# Fitting a minibinder to FpoO

How does a small helical protein hold a surface that mixes oily side chains with long, positively charged ones? This site on subunit FpoO of the F420H2 dehydrogenase from Methanohalobium offers isoleucines and prolines alongside arginines and lysines. Covering the first group shields hydrocarbon from water, while covering the second can cost a charge its solvation.

Target sequence: MADCELCGESLPTLCPVRVYAPRLIITYPEGVCKGLCPTCVKAAEDTYSKLDQSILSVSSGKCNLCGKPTRLYPVEVQIPSFKQGVEKVDMNLCRTCLEACHETHEKYHEKFEEAYH

Starting binder, 76 residues: HLFYYVKKMSERMREVFKRVVEIYKKYAPKEENPEEFFKEFLESLIFHAREIQGFSEKEIEIMVNAMIAVYEILNN

Here is the predicted structure of the unmutated complex.
């Protein structure tokens, strides 16, 4: 069992997303893998698909996956809640991490189709 | 200023420094905020030099100053 890096959901396996943290880039120039649940990977993919449409509420700060201080895009994730079952919150990801999630989504397309249907 | 710091490096320091500059050149053009990226990049250099390579604080200072000189050359 491992916890999703965005929503905290515990799953037996997670989708690997390769991120490039600037504070570690010299030691790990190949990046480090973060584990995300399929729902969070899909949520990041949804934001990625909207980058060209100028409809996203853009912010600045540290990316929730790689920590890079840069322009960020909102990703709606679902987290567990005692009172409501799930709660929707916005996580902020940089473009590079959104691209990494997109690559993971494309690579594991059959798995994500099962997760949604 | 760059040559001054490079002349102070041992052969091992120069080998590591060459790789550090190559990594900077690879990733820096992709960054929307190059000044903030460079601050974080310097932290990565310090961590790597101290914790992975075991360089002394004096050796780390030389490498950091050399990297600052490289940054100034590449961004002017």
């Amino acid at each position: 069992m491992a916890d999703c890096e965005l929503c905290g959901e515990s799953l037996p396996t997670l989708c690997p997303v390769r991120v490039y943290a600037p504070r570690l880039i010299i030691t790990y120039p190949e990046g480090v893998c973060k584990g995300l649940c399929p729902t969070c990977v899909k949520a990041a993919e949804d934001t990625y698909s909207k980058l060209d449409q100028s409809i996203l509420s853009v912010s600045s700060g540290k990316c929730n996956l790689c920590g890079k201080p840069t322009r960020l895009y909102p990703v709606e994730v679902q987290i567990p809640s005692f009172k409501q079952g799930v709660e929707k919150v916005d996580m902020n990801l940089c473009r590079t991490c959104l691209e990494a999630c997109h690559e993971t989504h494309e690579k594991y397309h059959e798995k994500f189709e099962e997760a949604y249907h | 200023h760059l040559f001054y710091y490079v002349k102070k490096m041992s052969e091992r320091m120069r080998e590591v420094f060459k790789r550090v500059v190559e990594i900077y050149k690879k990733y820096a053009p992709k960054e929307e905020n190059p000044e903030e990226f460079f601050k974080e990049f310097l932290e990565s250099l310090i961590f790597h030099a101290r914790e992975i390579q075991g360089f002394s604080e004096k050796e780390i200072e030389i490498m950091v100053n050399a990297m600052i000189a490289v940054y100034e050359i590449l961004n002017n």

All structures and binding effects described here are inferred by computation, and none has been observed in an experiment.

The site includes the target's Y20 to T27, a stretch running from loop into helix, and the strand segments S60 to K62 and G67 to R71. The binder meets it with its second and third helices and the loop between them. Each candidate makes replacements in the working design, the best so far, and is compared with it.

## 1. Binder positions 20, 32 and 41

What follows from V to L at position 20, E to I at position 32 and F to M at position 41? The helical V20 and F41 rest against the target's I26, F41 also touches its I25, and the loop residue E32 forms a salt bridge with its R71.

Predicted affinity is far lower, and the starting design stays. No reliable bound arrangement emerges. Isoleucine cannot pair with arginine's charge, but any of the three replacements could be responsible.

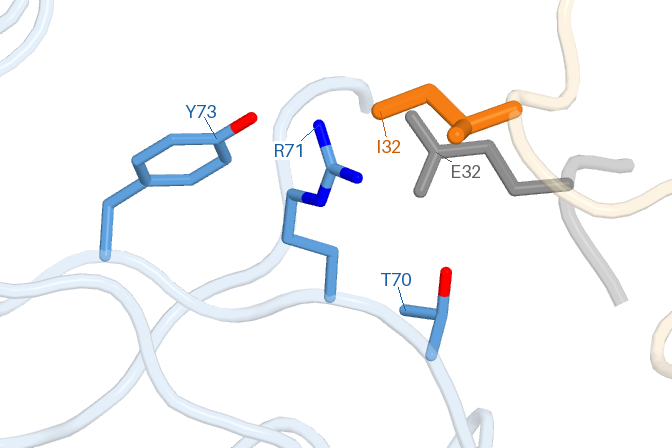
E to I at position 32 near the target's T70, R71 and Y73, with the old side chain gray, the new one orange and target residues blue. Each close-up shows one of several predicted models, with close polar atoms joined by dashes; the text goes by what most predictions agree on, which may be fewer bonds.

## 2. Binder position 40

How does the third helix take E to Y at position 40? The glutamate lies against the target's P22, R23 and P69 and forms a salt bridge with R23.

The calculation disfavors this candidate, so it is set aside. Tyrosine touches the same three residues without the salt bridge. Its broad, rigid ring may fit among them too poorly to repay that loss.

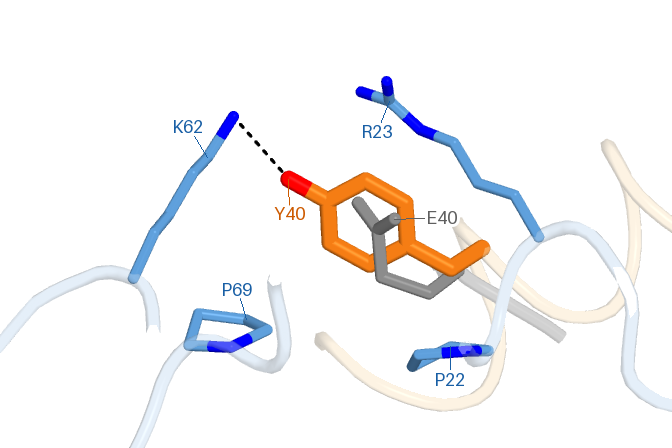
E to Y at position 40, with the target's P22, R23, K62 and P69.

## 3. Binder position 33

What does N to M at position 33 do? This loop asparagine only grazes the target's P69.

Predicted affinity is higher, and the candidate becomes the working design. Methionine spreads over the target's S60, G61, P69 and T70, and its flexible, nonpolar chain probably helps by covering surface that asparagine leaves open. Other contacts shift too: the binder's Y27 moves its hydrogen bond from the backbone of the target's P29 to that of Y20.

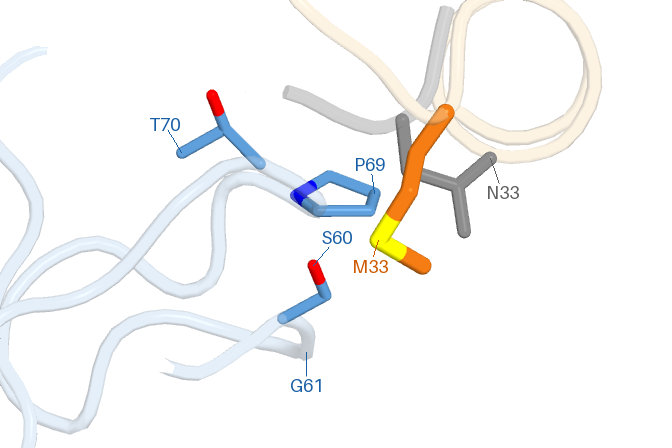
N to M at position 33 by the target's S60, G61, P69 and T70, with the old binder laid onto the new pose.

## 4. Binder position 33

And what about M to S at position 33, where methionine covers the target's S60, G61, P69 and T70?

This candidate is disfavored by the calculation, and methionine stays. Serine reaches only P69, and the binder's Y27 returns to its earlier hydrogen bond. Two short polar residues now trail methionine, which suggests that this position rewards reach and nonpolar surface.

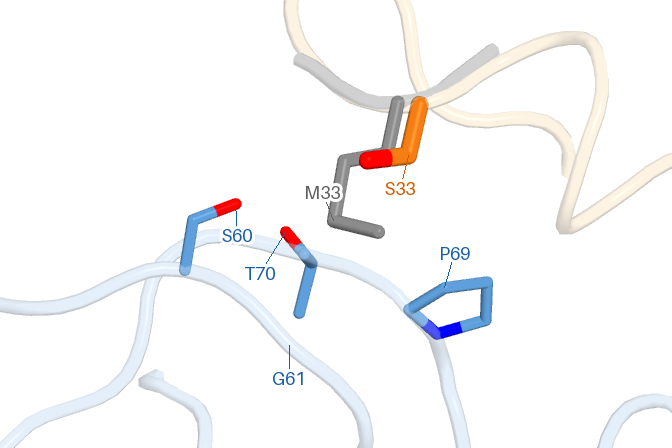
M to S at position 33, with the target's S60, G61, P69 and T70.

## 5. Binder positions 20, 40 and 41

How do V to L at position 20, E to T at position 40 and F to Y at position 41 fare together? V20 touches the target's I26, and F41 its I25 and I26. E40 now lies against the target's R23 and pairs with its K62.

Predicted affinity is lower, so none is kept. L20 and Y41 retain the old partners, while T40 touches the target's P22 and R23 with no salt bridge. Tyrosine's hydroxyl may be unwelcome beside two isoleucines, although the three effects cannot be separated.

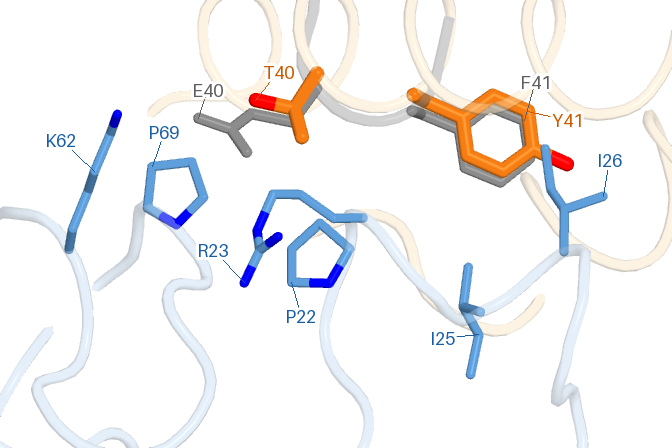
E to T at position 40 and F to Y at position 41, with the target's P22, R23, I25, I26, K62 and P69.

## 6. Binder position 48

What comes of H to Y at position 48, in the third helix? The histidine leans on the target's I26 and forms a hydrogen bond with its T27.

The calculation rates the two about equally, and histidine remains. Tyrosine lies against both target residues but makes no hydrogen bond. One ring can apparently stand in for another, with added packing perhaps offsetting the missing bond.

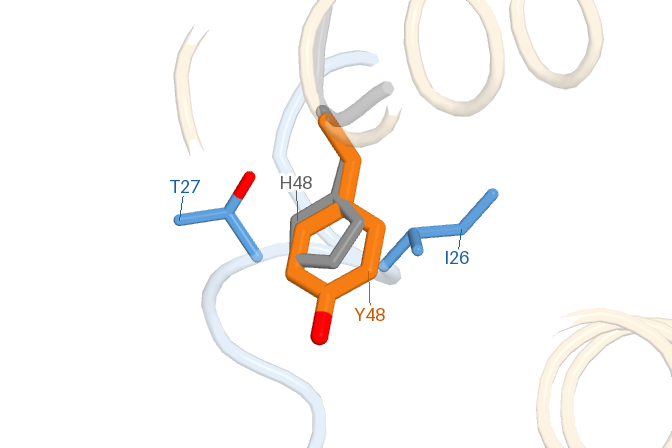
H to Y at position 48, with the target's I26 and T27.

## 7. Binder positions 33, 40 and 47

What happens with M to A at position 33, E to W at position 40 and F to S at position 47? M33 covers the target's S60, G61, P69 and T70, E40 meets its R23 and K62, and F47 just brushes its T27.

The calculation strongly disfavors the set, which yields no dependable complex and is dropped. A short residue at 33 and a large ring at 40 both echo earlier setbacks, but neither can be singled out here.

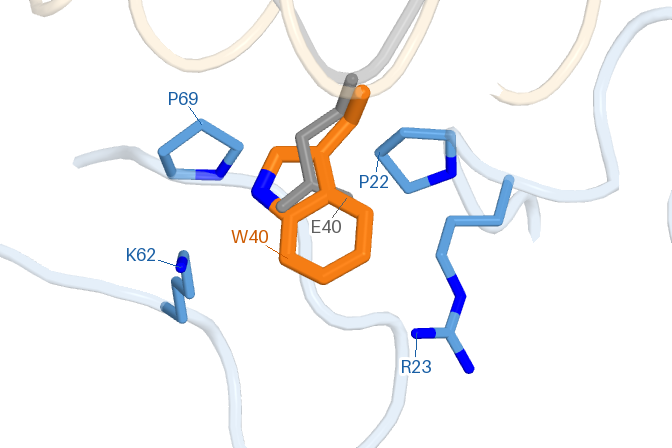
E to W at position 40, with the target's P22, R23, K62 and P69.

## 8. Binder position 40

Where does E to L at position 40 lead? The glutamate rests on the target's R23 and forms a salt bridge with its K62.

The calculation favors leucine, which joins the working design. It contacts the target's P22, R23 and P69. Two proline rings and an arginine's hydrocarbon stem offer a fairly oily surface, so a salt bridge seems dispensable if its substitute fits well. Tyrosine touches the same trio and fares worse than glutamate, suggesting that size and shape matter.

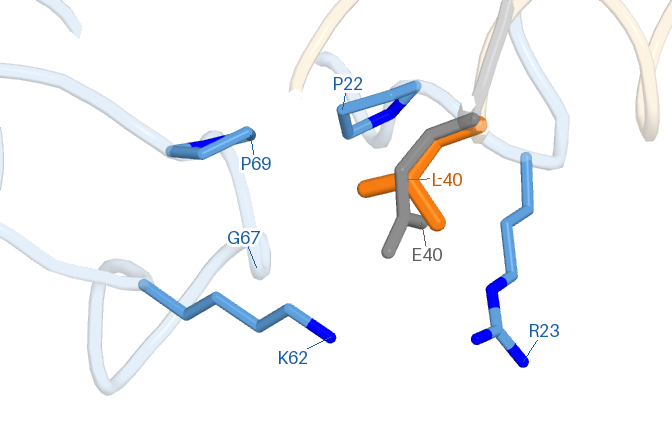
E to L at position 40, with the target's P22, R23, K62, G67 and P69.

## 9. Binder position 25

What is the effect of K to E at position 25? This lysine in the second helix has no lasting contact with the target.

Predicted affinity is essentially unchanged, and lysine stays. Glutamate finds no partner either, although the binder's S44 gains a hydrogen bond to the backbone of the target's I25. The charge reversal probably lies too far from the target to count for much alone.

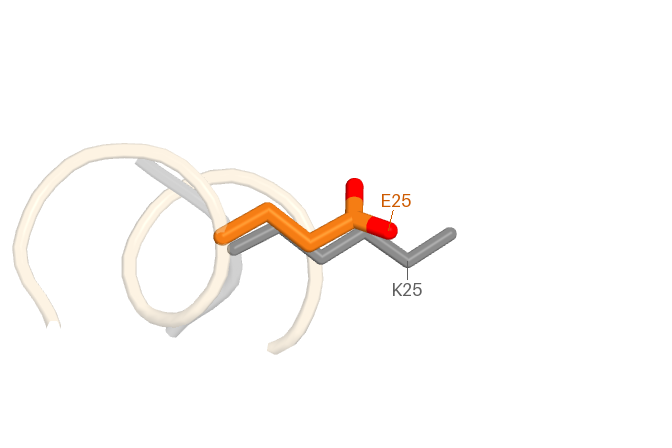
K to E at position 25, with no target residue near enough to draw.

## 10. Binder position 44

How does the interface respond to S to M at position 44? This serine in the third helix sits against the target's R23 and I26 and forms hydrogen bonds with the backbone of both.

Predicted affinity falls steeply, so serine is retained. The candidate has no trustworthy bound pose. Methionine lacks the hydroxyl and probably needs more room than this close approach to the target's backbone allows.

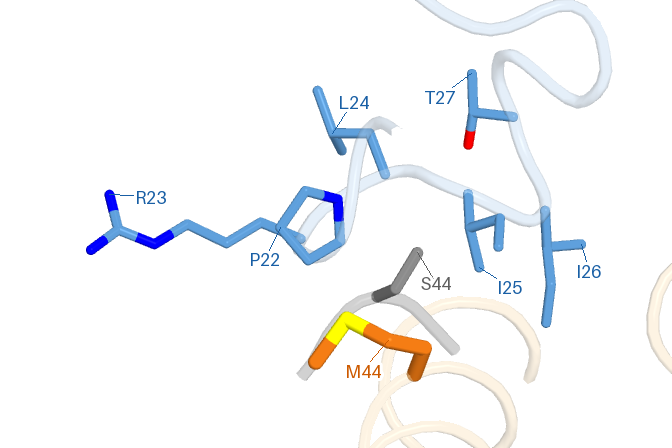
S to M at position 44, with the target's P22 through T27.

## 11. Binder position 48

What about H to V at position 48, where histidine touches the target's I26 and bonds with its T27?

The candidate is heavily disfavored by the calculation and goes no further. Its placement on the target is uncertain. Since tyrosine manages without the hydrogen bond, the likelier trouble is valine's short reach, or a branched shape that suits helices poorly.

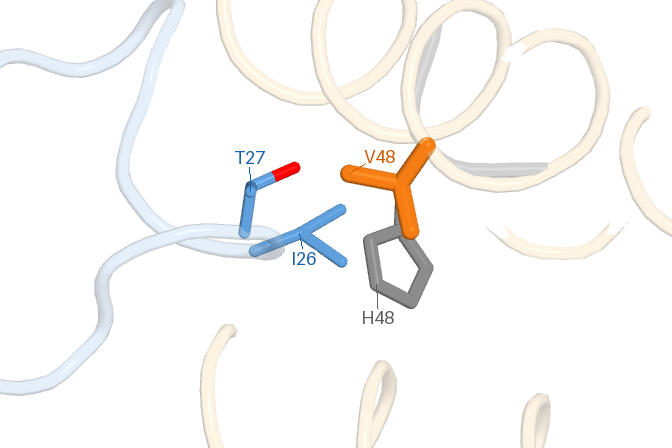
H to V at position 48 by the target's I26 and T27, with the candidate laid onto the earlier design's pose.

## 12. Binder positions 29, 33 and 48

What results from P to Q at position 29, M to H at position 33 and H to Y at position 48? The binder's loop residue P29 touches the target's K68, M33 covers its S60, G61 and P69, and H48 meets its I26 and T27.

Predicted affinity is much lower, and the working design stands. Q29 makes no lasting contact, H33 only skims the target's P69, and Y48 lies against its I26 and T27. The binder's Y27, E31 and E32 lose polar links to the target's K68, R71 and S60, respectively. Because Y48 alone is about neutral in an earlier design, suspicion falls on the two loop replacements.

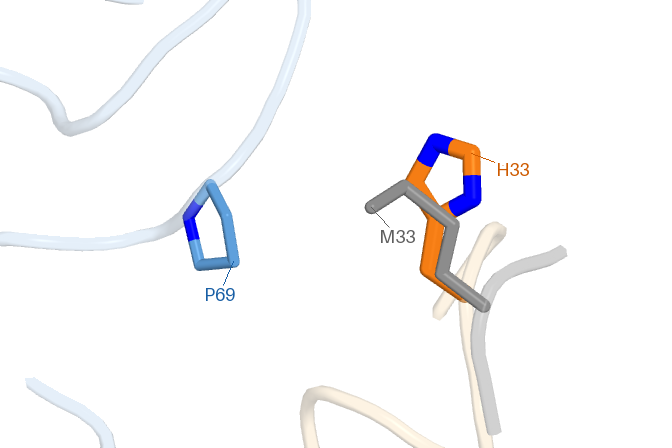
M to H at position 33 by the target's P69, with the old binder laid onto the new pose.

## 13. Binder position 37

How does F to V at position 37 turn out? This ring in the third helix contacts the target's P22, K68 and P69.

The calculation disfavors it by a wide margin, so phenylalanine stays. Valine keeps all three partners, yet the binder's Y27 and P29 lose links to the target's K68, and Y27 no longer packs against its Y20. The ring may both fill space and brace its neighbors, so touching the same residues need not mean fitting equally well.

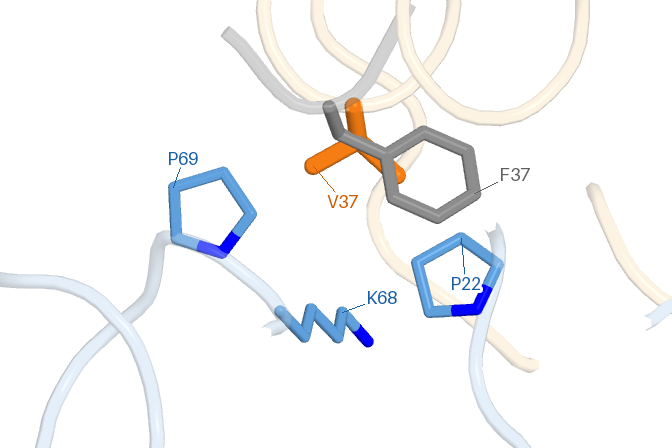
F to V at position 37, with the target's P22, K68 and P69.

## 14. Binder position 29

What does P to W at position 29 bring? The binder's proline sits in the loop, against the target's K68.

Predicted affinity drops sharply, and proline is kept. Tryptophan finds no stable contact. A few interactions appear elsewhere, but the binder's Y27 loses its backbone hydrogen bond to the target's K68, and E31 its salt bridge to R71. Both links also vanish in the candidate carrying Q29, suggesting that proline's rigidity holds the loop in shape.

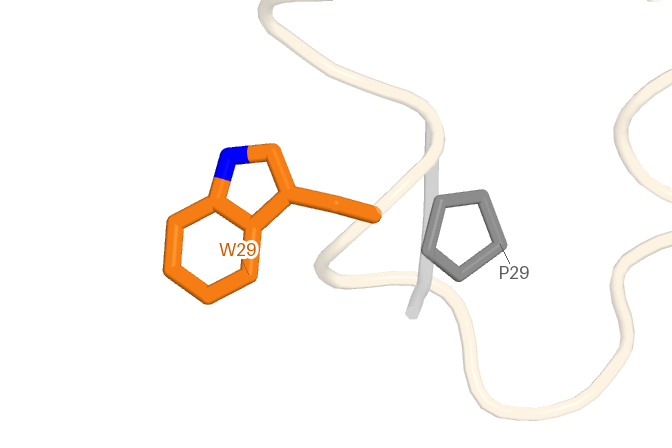
P to W at position 29, with the old binder laid onto the new pose and no target residue near enough to draw.

## 15. Binder positions 38, 59 and 72

What follows from F to L at position 38, E to Q at position 59 and E to K at position 72? F38 is in the third helix and the glutamates are in the fourth, none in regular contact with the target.

The calculation strongly disfavors the combination, which is discarded. No credible complex forms in the model, and the contacts do not explain why. Both glutamate replacements make the binder more positive, which might suit a site rich in arginine and lysine poorly.

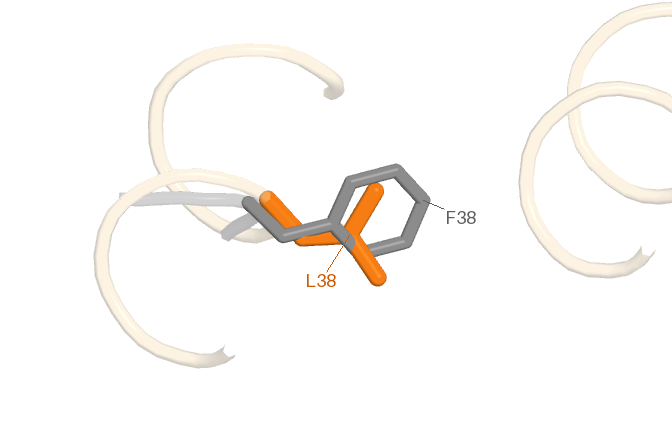
F to L at position 38, with the candidate laid onto the earlier design's pose and no target residue near enough to draw.

## 16. Binder positions 27, 29 and 31

How do Y to L at position 27, P to Y at position 29 and E to K at position 31 fare? The binder's Y27, in the second helix, touches the target's Y20, P22, I25 and K68, with hydrogen bonds to Y20 and K68. The binder's P29 also touches K68, and E31 pairs with the target's R71.

Predicted affinity is far lower, and all three are left behind. With no well-defined pose, the cause stays open: a widely connected ring is gone, the loop loses its proline, and a positive charge replaces an arginine's partner.

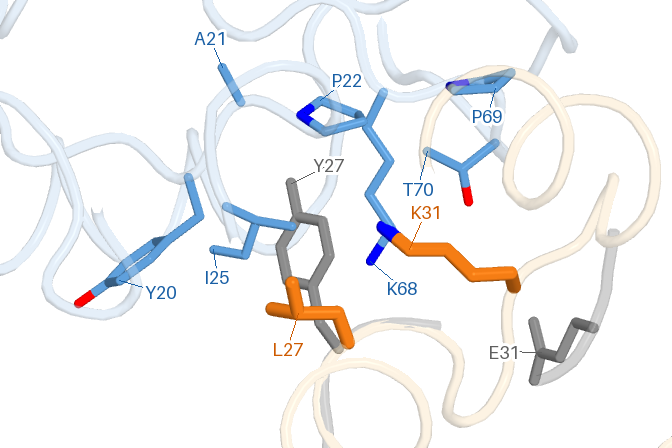
Y to L at position 27 and E to K at position 31 by the target's Y20, P22, I25 and K68, with the candidate laid onto the earlier design's pose.

## 17. Binder positions 27, 31 and 44

What about Y to K at position 27, E to H at position 31 and S to T at position 44? The binder's Y27 spans the target's Y20, P22, I25 and K68, E31 pairs with its R71, and S44 bonds to the backbone of its R23 and I26.

This set is greatly disfavored by the calculation, gives no convincing pose and is not adopted. Threonine keeps a hydroxyl, though its extra methyl could crowd the target's backbone. Losing the ring or the salt bridge could equally be the cause.

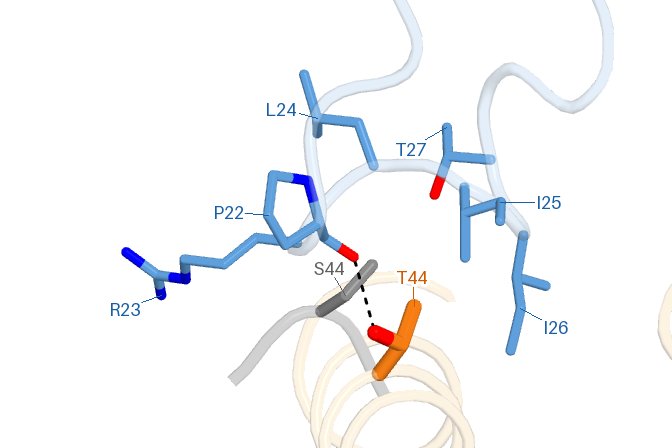
S to T at position 44, with the target's P22 through T27.

## 18. Binder positions 25, 38 and 59

What happens with K to E at position 25, F to L at position 38 and E to Q at position 59? None of these helical residues touches the target consistently.

Predicted affinity is higher, and all three enter the working design. The new side chains also stay clear of the target. The binder's S44 gains a hydrogen bond to the backbone of the target's I25, but it does so in the neutral candidate 9 too, so contacts do not explain the gain. Candidate 15 shares L38 and Q59, which suggests that its K72, or its lack of E25, contributes to its poor showing.

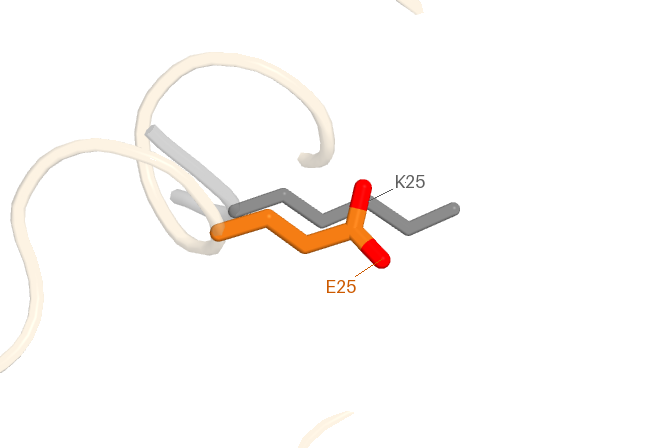
K to E at position 25, with no target residue near enough to draw.

## The resulting design

Candidate 18 is the best overall, carrying E25, M33, L38, L40 and Q59. Its interface is modelled with confidence, and its predicted affinity is far higher than that of the start.

Final binder: HLFYYVKKMSERMREVFKRVVEIYEKYAPKEEMPEEFLKLFLESLIFHAREIQGFSEKQIEIMVNAMIAVYEILNN

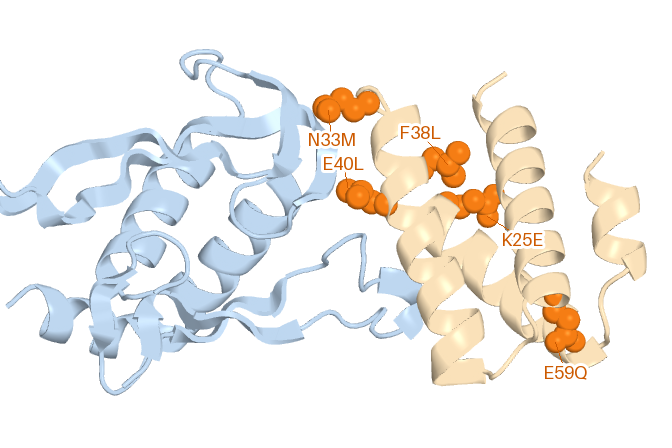
The whole final complex, with the target pale blue, the binder pale orange and side chains that differ from the start as orange spheres.

## What this target wants

The predictions favor nonpolar side chains of fitting shape around the target's prolines: a long, flexible methionine at binder position 33 over S60, G61 and P69, with phenylalanine at 37 and leucine at 40 against P22 and P69. Along the target's R23 to T27, they favor a small serine at 44 bonding to the backbone and a ring, histidine or tyrosine, at 48. Proline at binder position 29 appears to organize the loop.

The favored design also sets its Y27 against the target's Y20, P22, I25 and K68, and covers the target's I26 with V20 and F41. Its E31 and E32 pair with the target's R71, E36 with K62, and E43 with R23. These roles are less certain, since none is tested by a single replacement.

The calculations argue against short polar residues at binder position 33, large rings at 40, bulk at 44, valine at 37 or 48, and loss of the loop proline. More tentatively, they discourage added positive charge, even away from the interface.